Researcher: The target is a chorismate mutase from Pseudomonadota, and the binder is an antibody Fv.

Target sequence: MTKPPAKPATPASCRDLDEVRAHIDRLDAEIVALMAERSGYVGEAARFKPSREGVVDRARIEDIITNMRFRAQELGLEPDIAEAVFRRMIDAFIKFEKNEFDRLHEGD

Starting design: VH: EVKLEESGGGLVQPGGSMKLSCAASGFAFDITWLDWVRQSPEKGLEWVAEIGRKENDYATNYAESVKGRFTISRDDSRSVVYLQMNNLKPEDTGIYYCTGTPFLYWGQGTTLTVSS VL: DIVLTQSPASLAVSLGQRATISCRASESLLYLGMNRLNWFQQKAGQPPKFLIYAANKLQSGVPARFSGSGSGTDFSLIIHPVEEDDTAVYFCQQYSGSPWTFGGGTKLEIK

Co-folded model of the target and the binder:
Amino acid sequence: MTKPPAKPATPASCRDLDEVRAHIDRLDAEIVALMAERSGYVGEAARFKPSREGVVDRARIEDIITNMRFRAQELGLEPDIAEAVFRRMIDAFIKFEKNEFDRLHEGD
Amino acid sequence: EVKLEESGGGLVQPGGSMKLSCAASGFAFDITWLDWVRQSPEKGLEWVAEIGRKENDYATNYAESVKGRFTISRDDSRSVVYLQMNNLKPEDTGIYYCTGTPFLYWGQGTTLTVSS
Amino acid sequence: DIVLTQSPASLAVSLGQRATISCRASESLLYLGMNRLNWFQQKAGQPPKFLIYAANKLQSGVPARFSGSGSGTDFSLIIHPVEEDDTAVYFCQQYSGSPWTFGGGTKLEIK
């Protein structure tokens, strides 16, 4: 990751709300696809955690939030939006990772 | 507008107890890890305790100097974080701040004085 | 505990000049390209105010005359040009090791 992406272009001139929603739907599909890839690596991380409690790493969480707030500012997104969304996403993935940790240690 | 308002400080004798409260508004309280930080002339700023979010079972951690004596808790429905302080010592004297993570939001502080 | 040593303890700087405040950590704060060090400003009678995160990234609303530099164990907060409103105590803070710790503070005065 050698340089940040450029600030997004201004939205295309839309004719109506239906056209706006079509663009949002397209973007939501892209976001979900990236979240699916993220979940694969979060599951892999569970293999390296020393304990169920170790799944929660506050310093790492704060690194992610710090980076996402900074990236939001660079890209023209309100940093508070980025923080709110990423904290909720991280919470969901922590729950997922704990379940993966338990599965990997099932029967032991 | 984000607000954090601490209350409950005062004068207490060594060995006594005190409970601090911090009322929060203007942000999504339930997305925030919460901390208590204290400040004294002798020790400067000192992290005291943290409490995680509902999604991590409200996990807590404490500075070694207060472990076993202090308990942090939160009530998300009222947007309040608490610090129960027992067996207080003179070195616990200071201004106590509640903070939103990662120390982005601070209250004005409430003063605890532990003195005979 | 990770010790943060700030220097100087106080400094007086003429209006419009450069102020440089140092923070040295007892061990590296660098993790995966991220320096886990923040800077705070505290004016008299007020709580600390967040200035800089990740050693060199400005918090929203902080004037561009504030900047941070350094990596690993050695960090600096730079204020240029210094204005009267900058009279305060400045703290560095790390979240790399538990417990999280603060520097002892540097008092900046405008002479």

Where is the site?

Modeller: It is mostly helical, mixing charged target residues such as R58, D63, R87 and D91 with hydrophobic V56, F70 and I94. Numbering runs sequentially along each chain, without an antibody numbering scheme. All structures and effects here are computed, the effects by comparing predicted interfaces, and none is measured.

Researcher: What is the verdict on heavy-chain I31L/T32F/W33F/E55T: tighter, looser or the same?

Modeller: Tighter, by prediction, so this variant becomes the running best. In CDR-H1, L31 trades target A84 for D91, F32 adds packing on target R87, and F33 keeps tryptophan's contacts with target V56 and R58. In CDR-H2, T55 gives up a salt bridge to target R88 but hydrogen-bonds to D91 and, through backbone, K98. Removing an acid beside D91 plausibly helps, though no mutation is isolated.

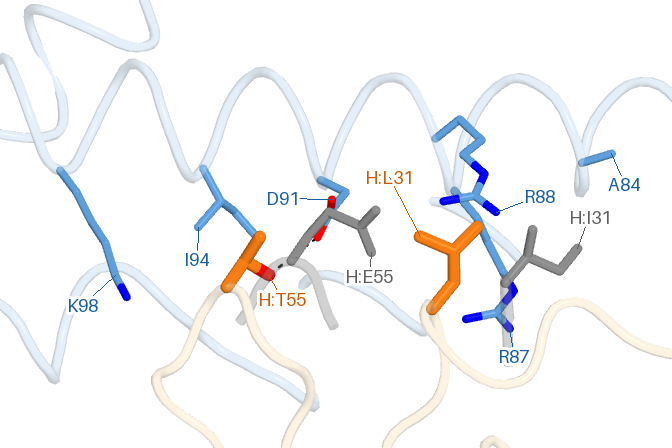
Heavy-chain E55T and I31L near target R87, R88 and D91, with old side chains gray, new ones orange and target residues blue. Throughout, dashed lines are the polar contacts of just the one model drawn; a bond that most other predictions lack is treated as absent in the text.

Researcher: How would you rate heavy-chain F33W/T55E?

Modeller: Harmful, the predictions suggest. W33 touches the same target residues as F33, while E55 loses threonine's hydrogen bonds and puts negative charge back beside target D91. That repulsion is the clearer suspect.

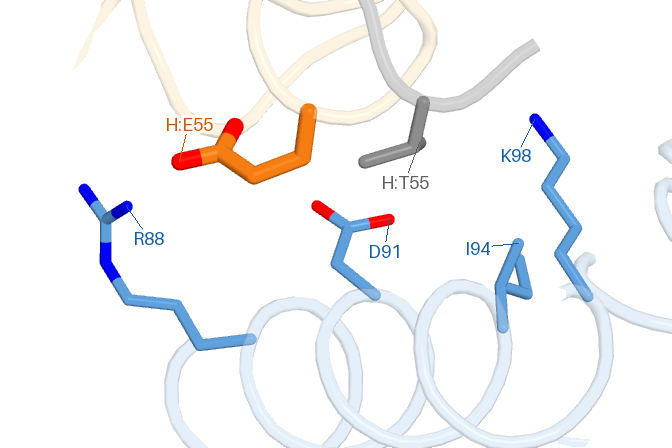
Heavy-chain T55E with target R88, D91, I94 and K98.

Researcher: Does heavy-chain R53F with light-chain K57R strengthen or weaken the complex?

Modeller: It strengthens the modelled complex, and both mutations are carried forward. Heavy-chain 53 exchanges a salt bridge to target D91 for hydrophobic packing on I94, which heavy-chain T55 now also touches. Light-chain R57, in CDR-L2, stays against target F70 and adds a hydrogen bond to N67. Either could supply the gain.

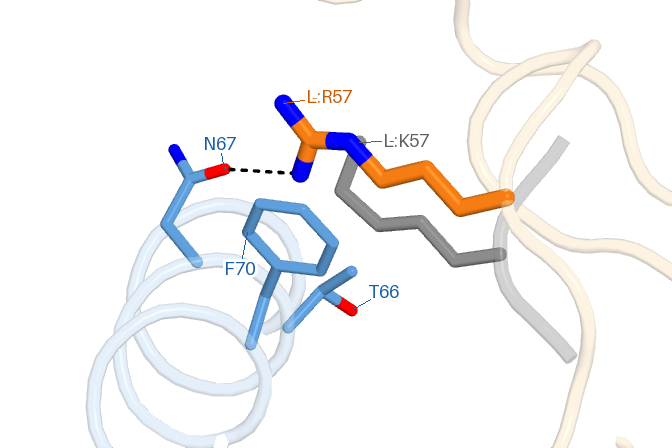
Light-chain K57R with target T66, N67 and F70.

Researcher: Would heavy-chain F32M/D35N with light-chain Y53W/Y95I leave binding unaffected?

Modeller: No, predicted binding drops sharply. Neutral heavy-chain N35 loses the salt bridge to target R58, and light-chain I95, in CDR-L3, loses tyrosine's packing on target A59 and hydrogen bond to D63. Heavy-chain M32 and light-chain framework W53 keep their partners, so the lost polar contacts seem likelier causes.

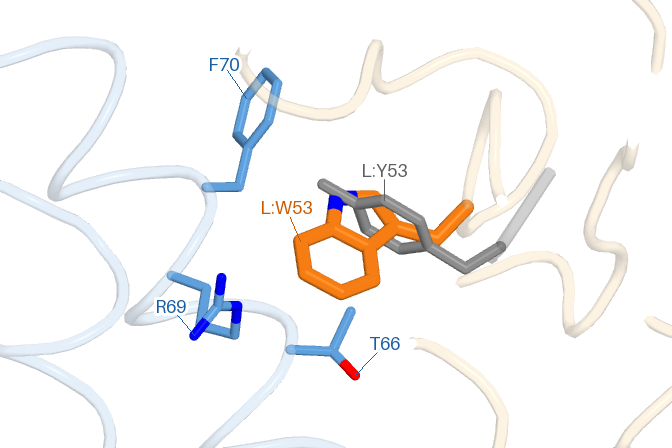
Light-chain Y53W with target T66, R69 and F70.

Researcher: Is heavy-chain F53G with light-chain Y31A a neutral change?

Modeller: No, it is predicted to be detrimental. Glycine has no side chain to cover target I94, and heavy-chain T55 loses that contact too. Light-chain 31 only grazes target D63 either way, which points toward the missing phenylalanine.

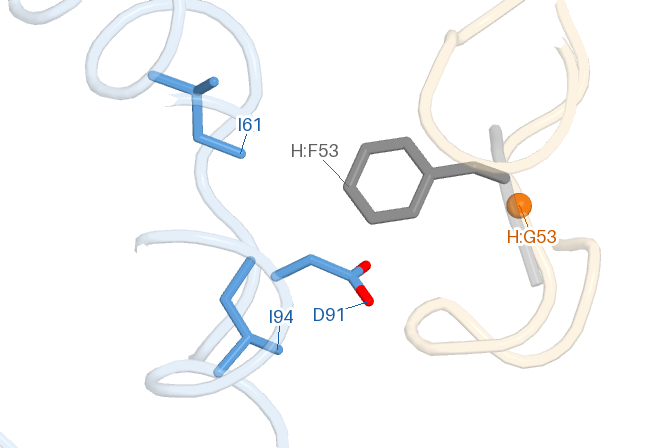
Heavy-chain F53G with target I61, D91 and I94.

Researcher: Tighter or looser after heavy-chain F33L/N56F?

Modeller: Much looser, by prediction. In the running best, heavy-chain F33 lies against target R58 and heavy-chain N56 against target V56. The variant cannot be placed reliably, so there are no new contacts to explain the drop.

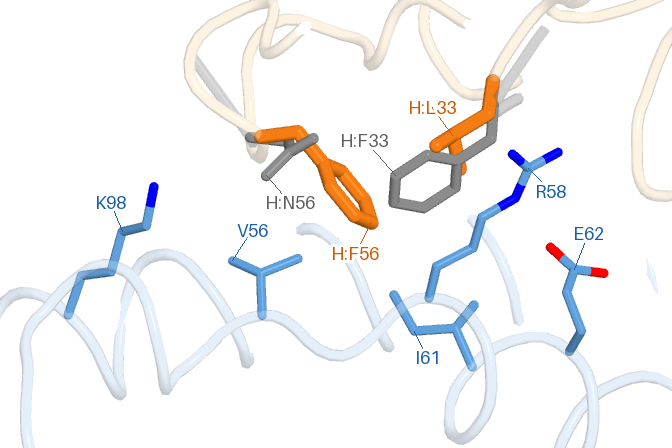
Heavy-chain N56F and F33L with target V56, R58 and K98.

Researcher: What is your verdict on heavy-chain T101S with light-chain M34I?

Modeller: About the same predicted binding, so neither is kept. In CDR-H3, S101 retains the hydrogen bond to target E62 and adds others to R87 and, through backbone, R58. In CDR-L1, I34 touches target D63 and N67 as methionine does. The extra hydrogen bonds bring no evident net gain.

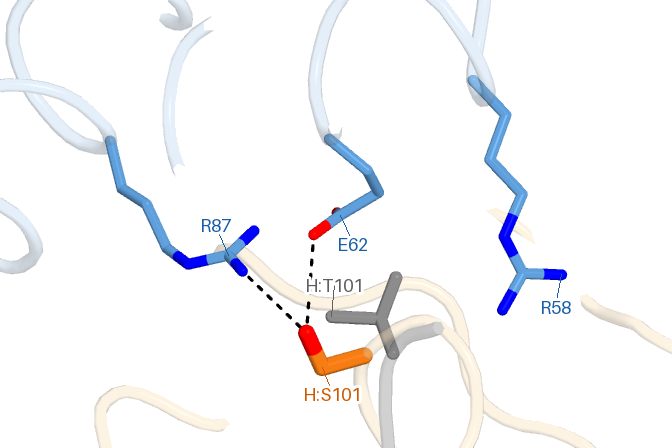
Heavy-chain T101S with target R58, E62 and R87.

Researcher: How do you rate heavy-chain T101K/P102L?

Modeller: Beneficial in the predictions, making it the running best. K101 exchanges the hydrogen bond to target E62 for a salt bridge to E83, despite nearby R69 and R87. L102 keeps proline's contact with target E62 and also reaches R58, while heavy-chain D57 gains a salt bridge to target R52. The longer side chains may both contribute.

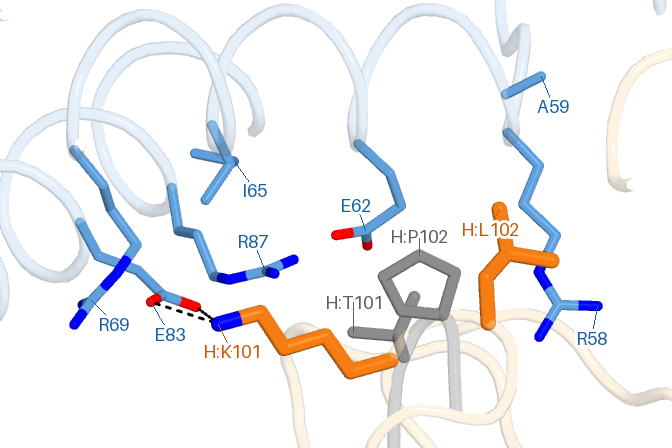
Heavy-chain T101K and P102L with target R58, E62, R69, E83 and R87.

Researcher: Does heavy-chain D35Y/N56E/L102V with light-chain Y53W strengthen or weaken the complex?

Modeller: It greatly weakens the predicted complex, leaving no trustworthy arrangement. The original residues contact target R58, V56, E62 and T66. Tyrosine cannot replace heavy-chain D35's salt bridge to target R58, a plausible cause among several.

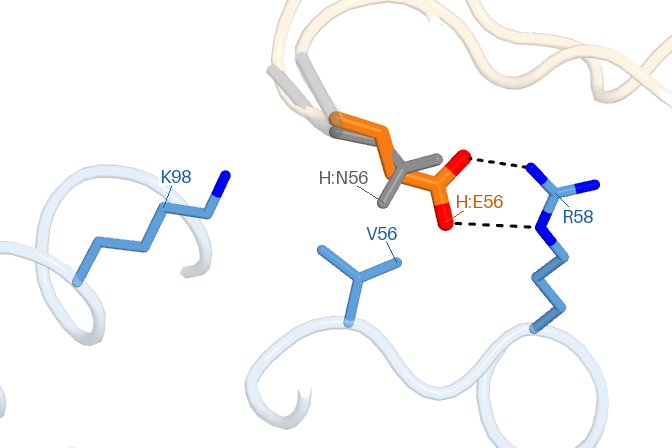
Heavy-chain N56E with target V56, R58 and K98.

Researcher: Is it true that light-chain G97S/W100I leaves binding unaffected?

Modeller: No, it is expected to drop. In CDR-L3, position 97 makes no lasting target contact and 100 only brushes target R58, before and after. Direct contacts explain little, but heavy-chain L102 loses its packing on target R58, suggesting an indirect effect.

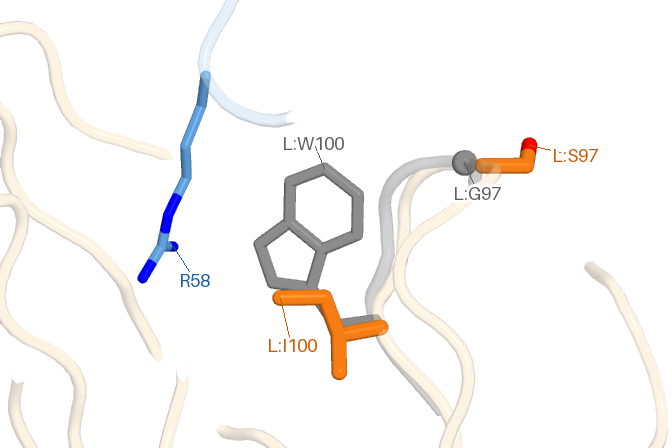
Light-chain W100I and G97S with target R58.

Researcher: Is light-chain L32D/M34V neutral?

Modeller: Yes, as modelled, and it is not adopted. D32 turns a glancing contact with target R60 into a salt bridge, while the shorter V34 keeps target D63 but loses T66 and N67. These may cancel, or both may matter little.

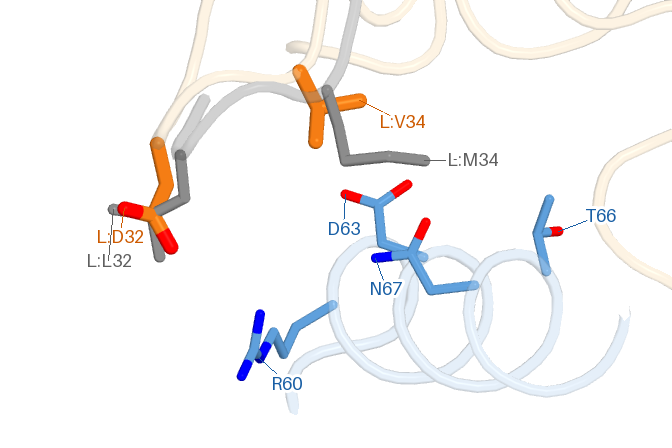
Light-chain M34V and L32D with target R60, D63, T66 and N67.

Researcher: Tighter or looser after heavy-chain F32S/T55S/K101S with light-chain Q59A?

Modeller: Predicted looser. Heavy-chain S32 hardly reaches target R87, and heavy-chain S55 keeps its hydrogen bonds but loses packing on target D91 and K95. Heavy-chain S101 swaps the salt bridge to target E83 for a hydrogen bond to R87. Light-chain 59 stays off the target, so the smaller heavy-chain residues probably account for the loss.

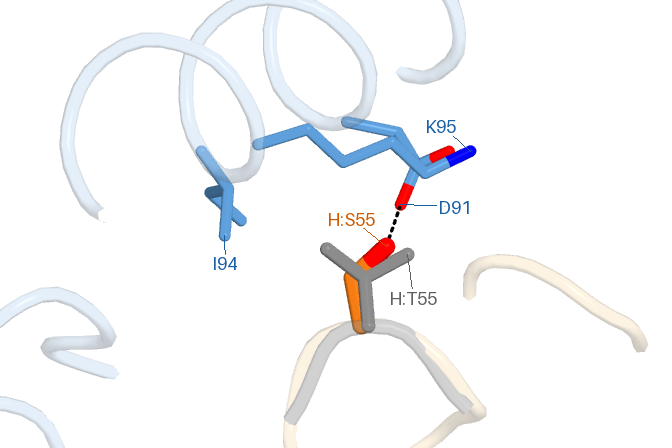
Heavy-chain T55S with target D91, I94 and K95.

Researcher: What is the verdict on heavy-chain L31I/T55A/L102M with light-chain L32K?

Modeller: Looser, the predictions say. Heavy-chain I31 and M102 keep their partners, but heavy-chain A55, lacking a hydroxyl, loses the hydrogen bond to target D91, along with packing on D91 and K95. Light-chain K32 loses a faint touch on target R60, and light-chain R57 its bond to target N67. Threonine again looks useful, though it is not isolated.

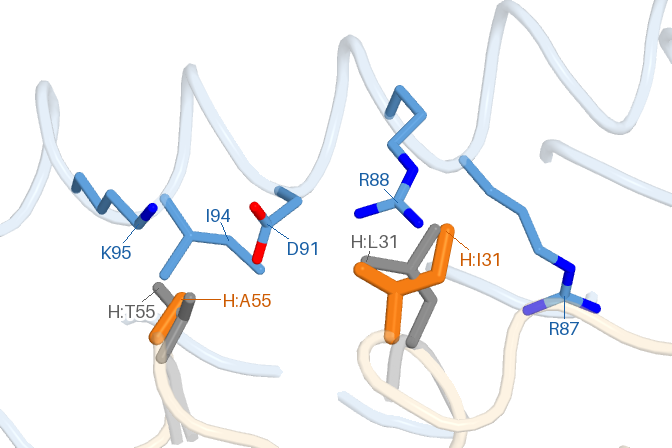
Heavy-chain T55A and L31I with target R87, D91, I94 and K95.

Researcher: How would you rate heavy-chain F32R/F33W/D35Y with light-chain R36T?

Modeller: Very harmful by prediction, with no dependable placement. The mutations remove two salt bridges, heavy-chain D35 to target R58 and light-chain R36 to target D63. They also put arginine where heavy-chain F32 meets positively charged target R87, and enlarge the ring beside target R58. Any of these could contribute.

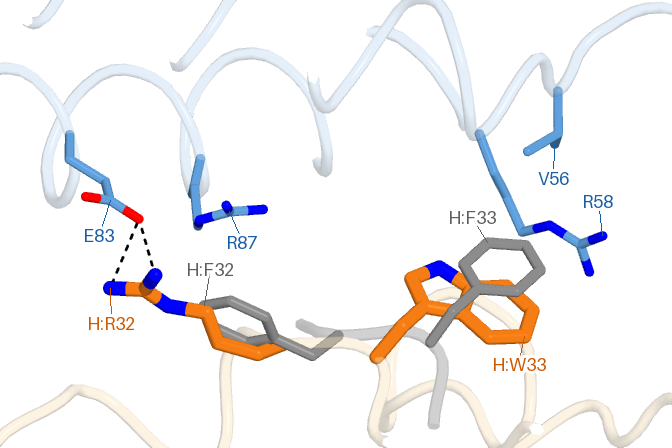
Heavy-chain F32R and F33W with target V56, R58 and R87.

Researcher: Does heavy-chain L102R with light-chain R36K strengthen or weaken the complex?

Modeller: It weakens it greatly in the prediction, and the binding position becomes uncertain. Arginine at heavy-chain 102 might repel target R58, which leucine rests against. Lysine at light-chain 36 keeps the charge but may not reproduce arginine's fit against target A59 and D63.

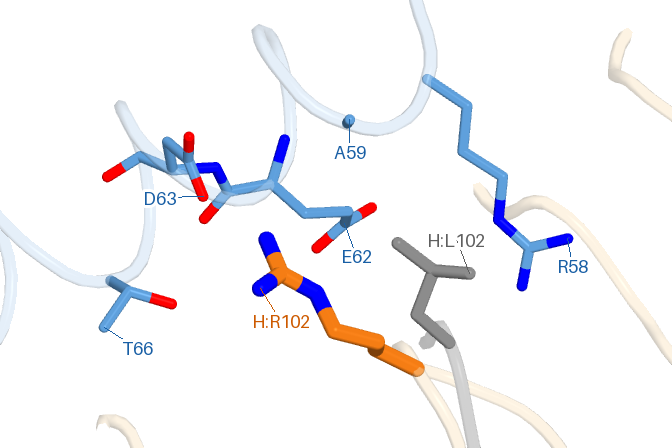
Heavy-chain L102R with target R58, A59, E62 and D63.

Researcher: Which design is best overall?

Modeller: The one with heavy-chain I31L/T32F/W33F/R53F/E55T/T101K/P102L and light-chain K57R. Its predicted binding is far better than the starting design's, though confidence in the interface is only moderate.

Final design: VH: EVKLEESGGGLVQPGGSMKLSCAASGFAFDLFFLDWVRQSPEKGLEWVAEIGFKTNDYATNYAESVKGRFTISRDDSRSVVYLQMNNLKPEDTGIYYCTGKLFLYWGQGTTLTVSS VL: DIVLTQSPASLAVSLGQRATISCRASESLLYLGMNRLNWFQQKAGQPPKFLIYAANRLQSGVPARFSGSGSGTDFSLIIHPVEEDDTAVYFCQQYSGSPWTFGGGTKLEIK

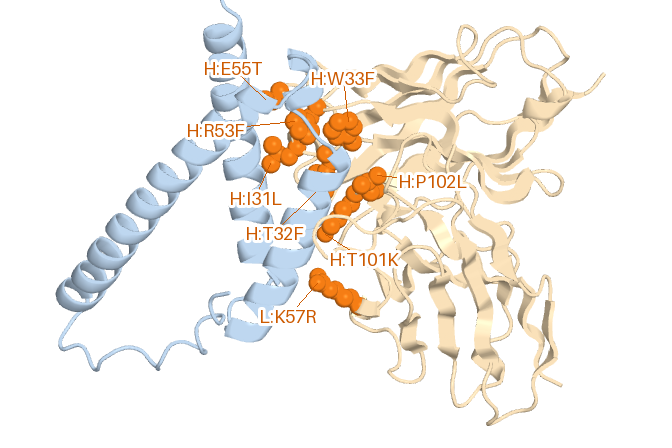
The whole final complex, with the target pale blue, the binder pale orange and side chains that differ from the start as orange spheres.

Researcher: What does this target want from a binder?

Modeller: The predictions favor surrounding target R58 with acids at heavy-chain 35 and 50, phenylalanine at 33 and leucine at 102. Along target R87 to K98, they favor hydrophobic heavy-chain L31, F32 and F53, with T55 supplying both a hydroxyl for target D91 and packing. Heavy-chain K101 pairs with target E83. Light-chain R36 and Y95 hold target D63, and light-chain R57 meets target N67 and F70, while light-chain 34 appears more tolerant.

They disfavor removing heavy-chain D35's charge, placing an acid at heavy-chain 55, shrinking heavy-chain 32, 53 or 55, and putting arginine at heavy-chain 32 or 102, beside the target's own arginines. Replacing light-chain R36, Y95 or W100 also accompanies predicted losses. Because the mutations come in groups, each single-position preference remains an inference.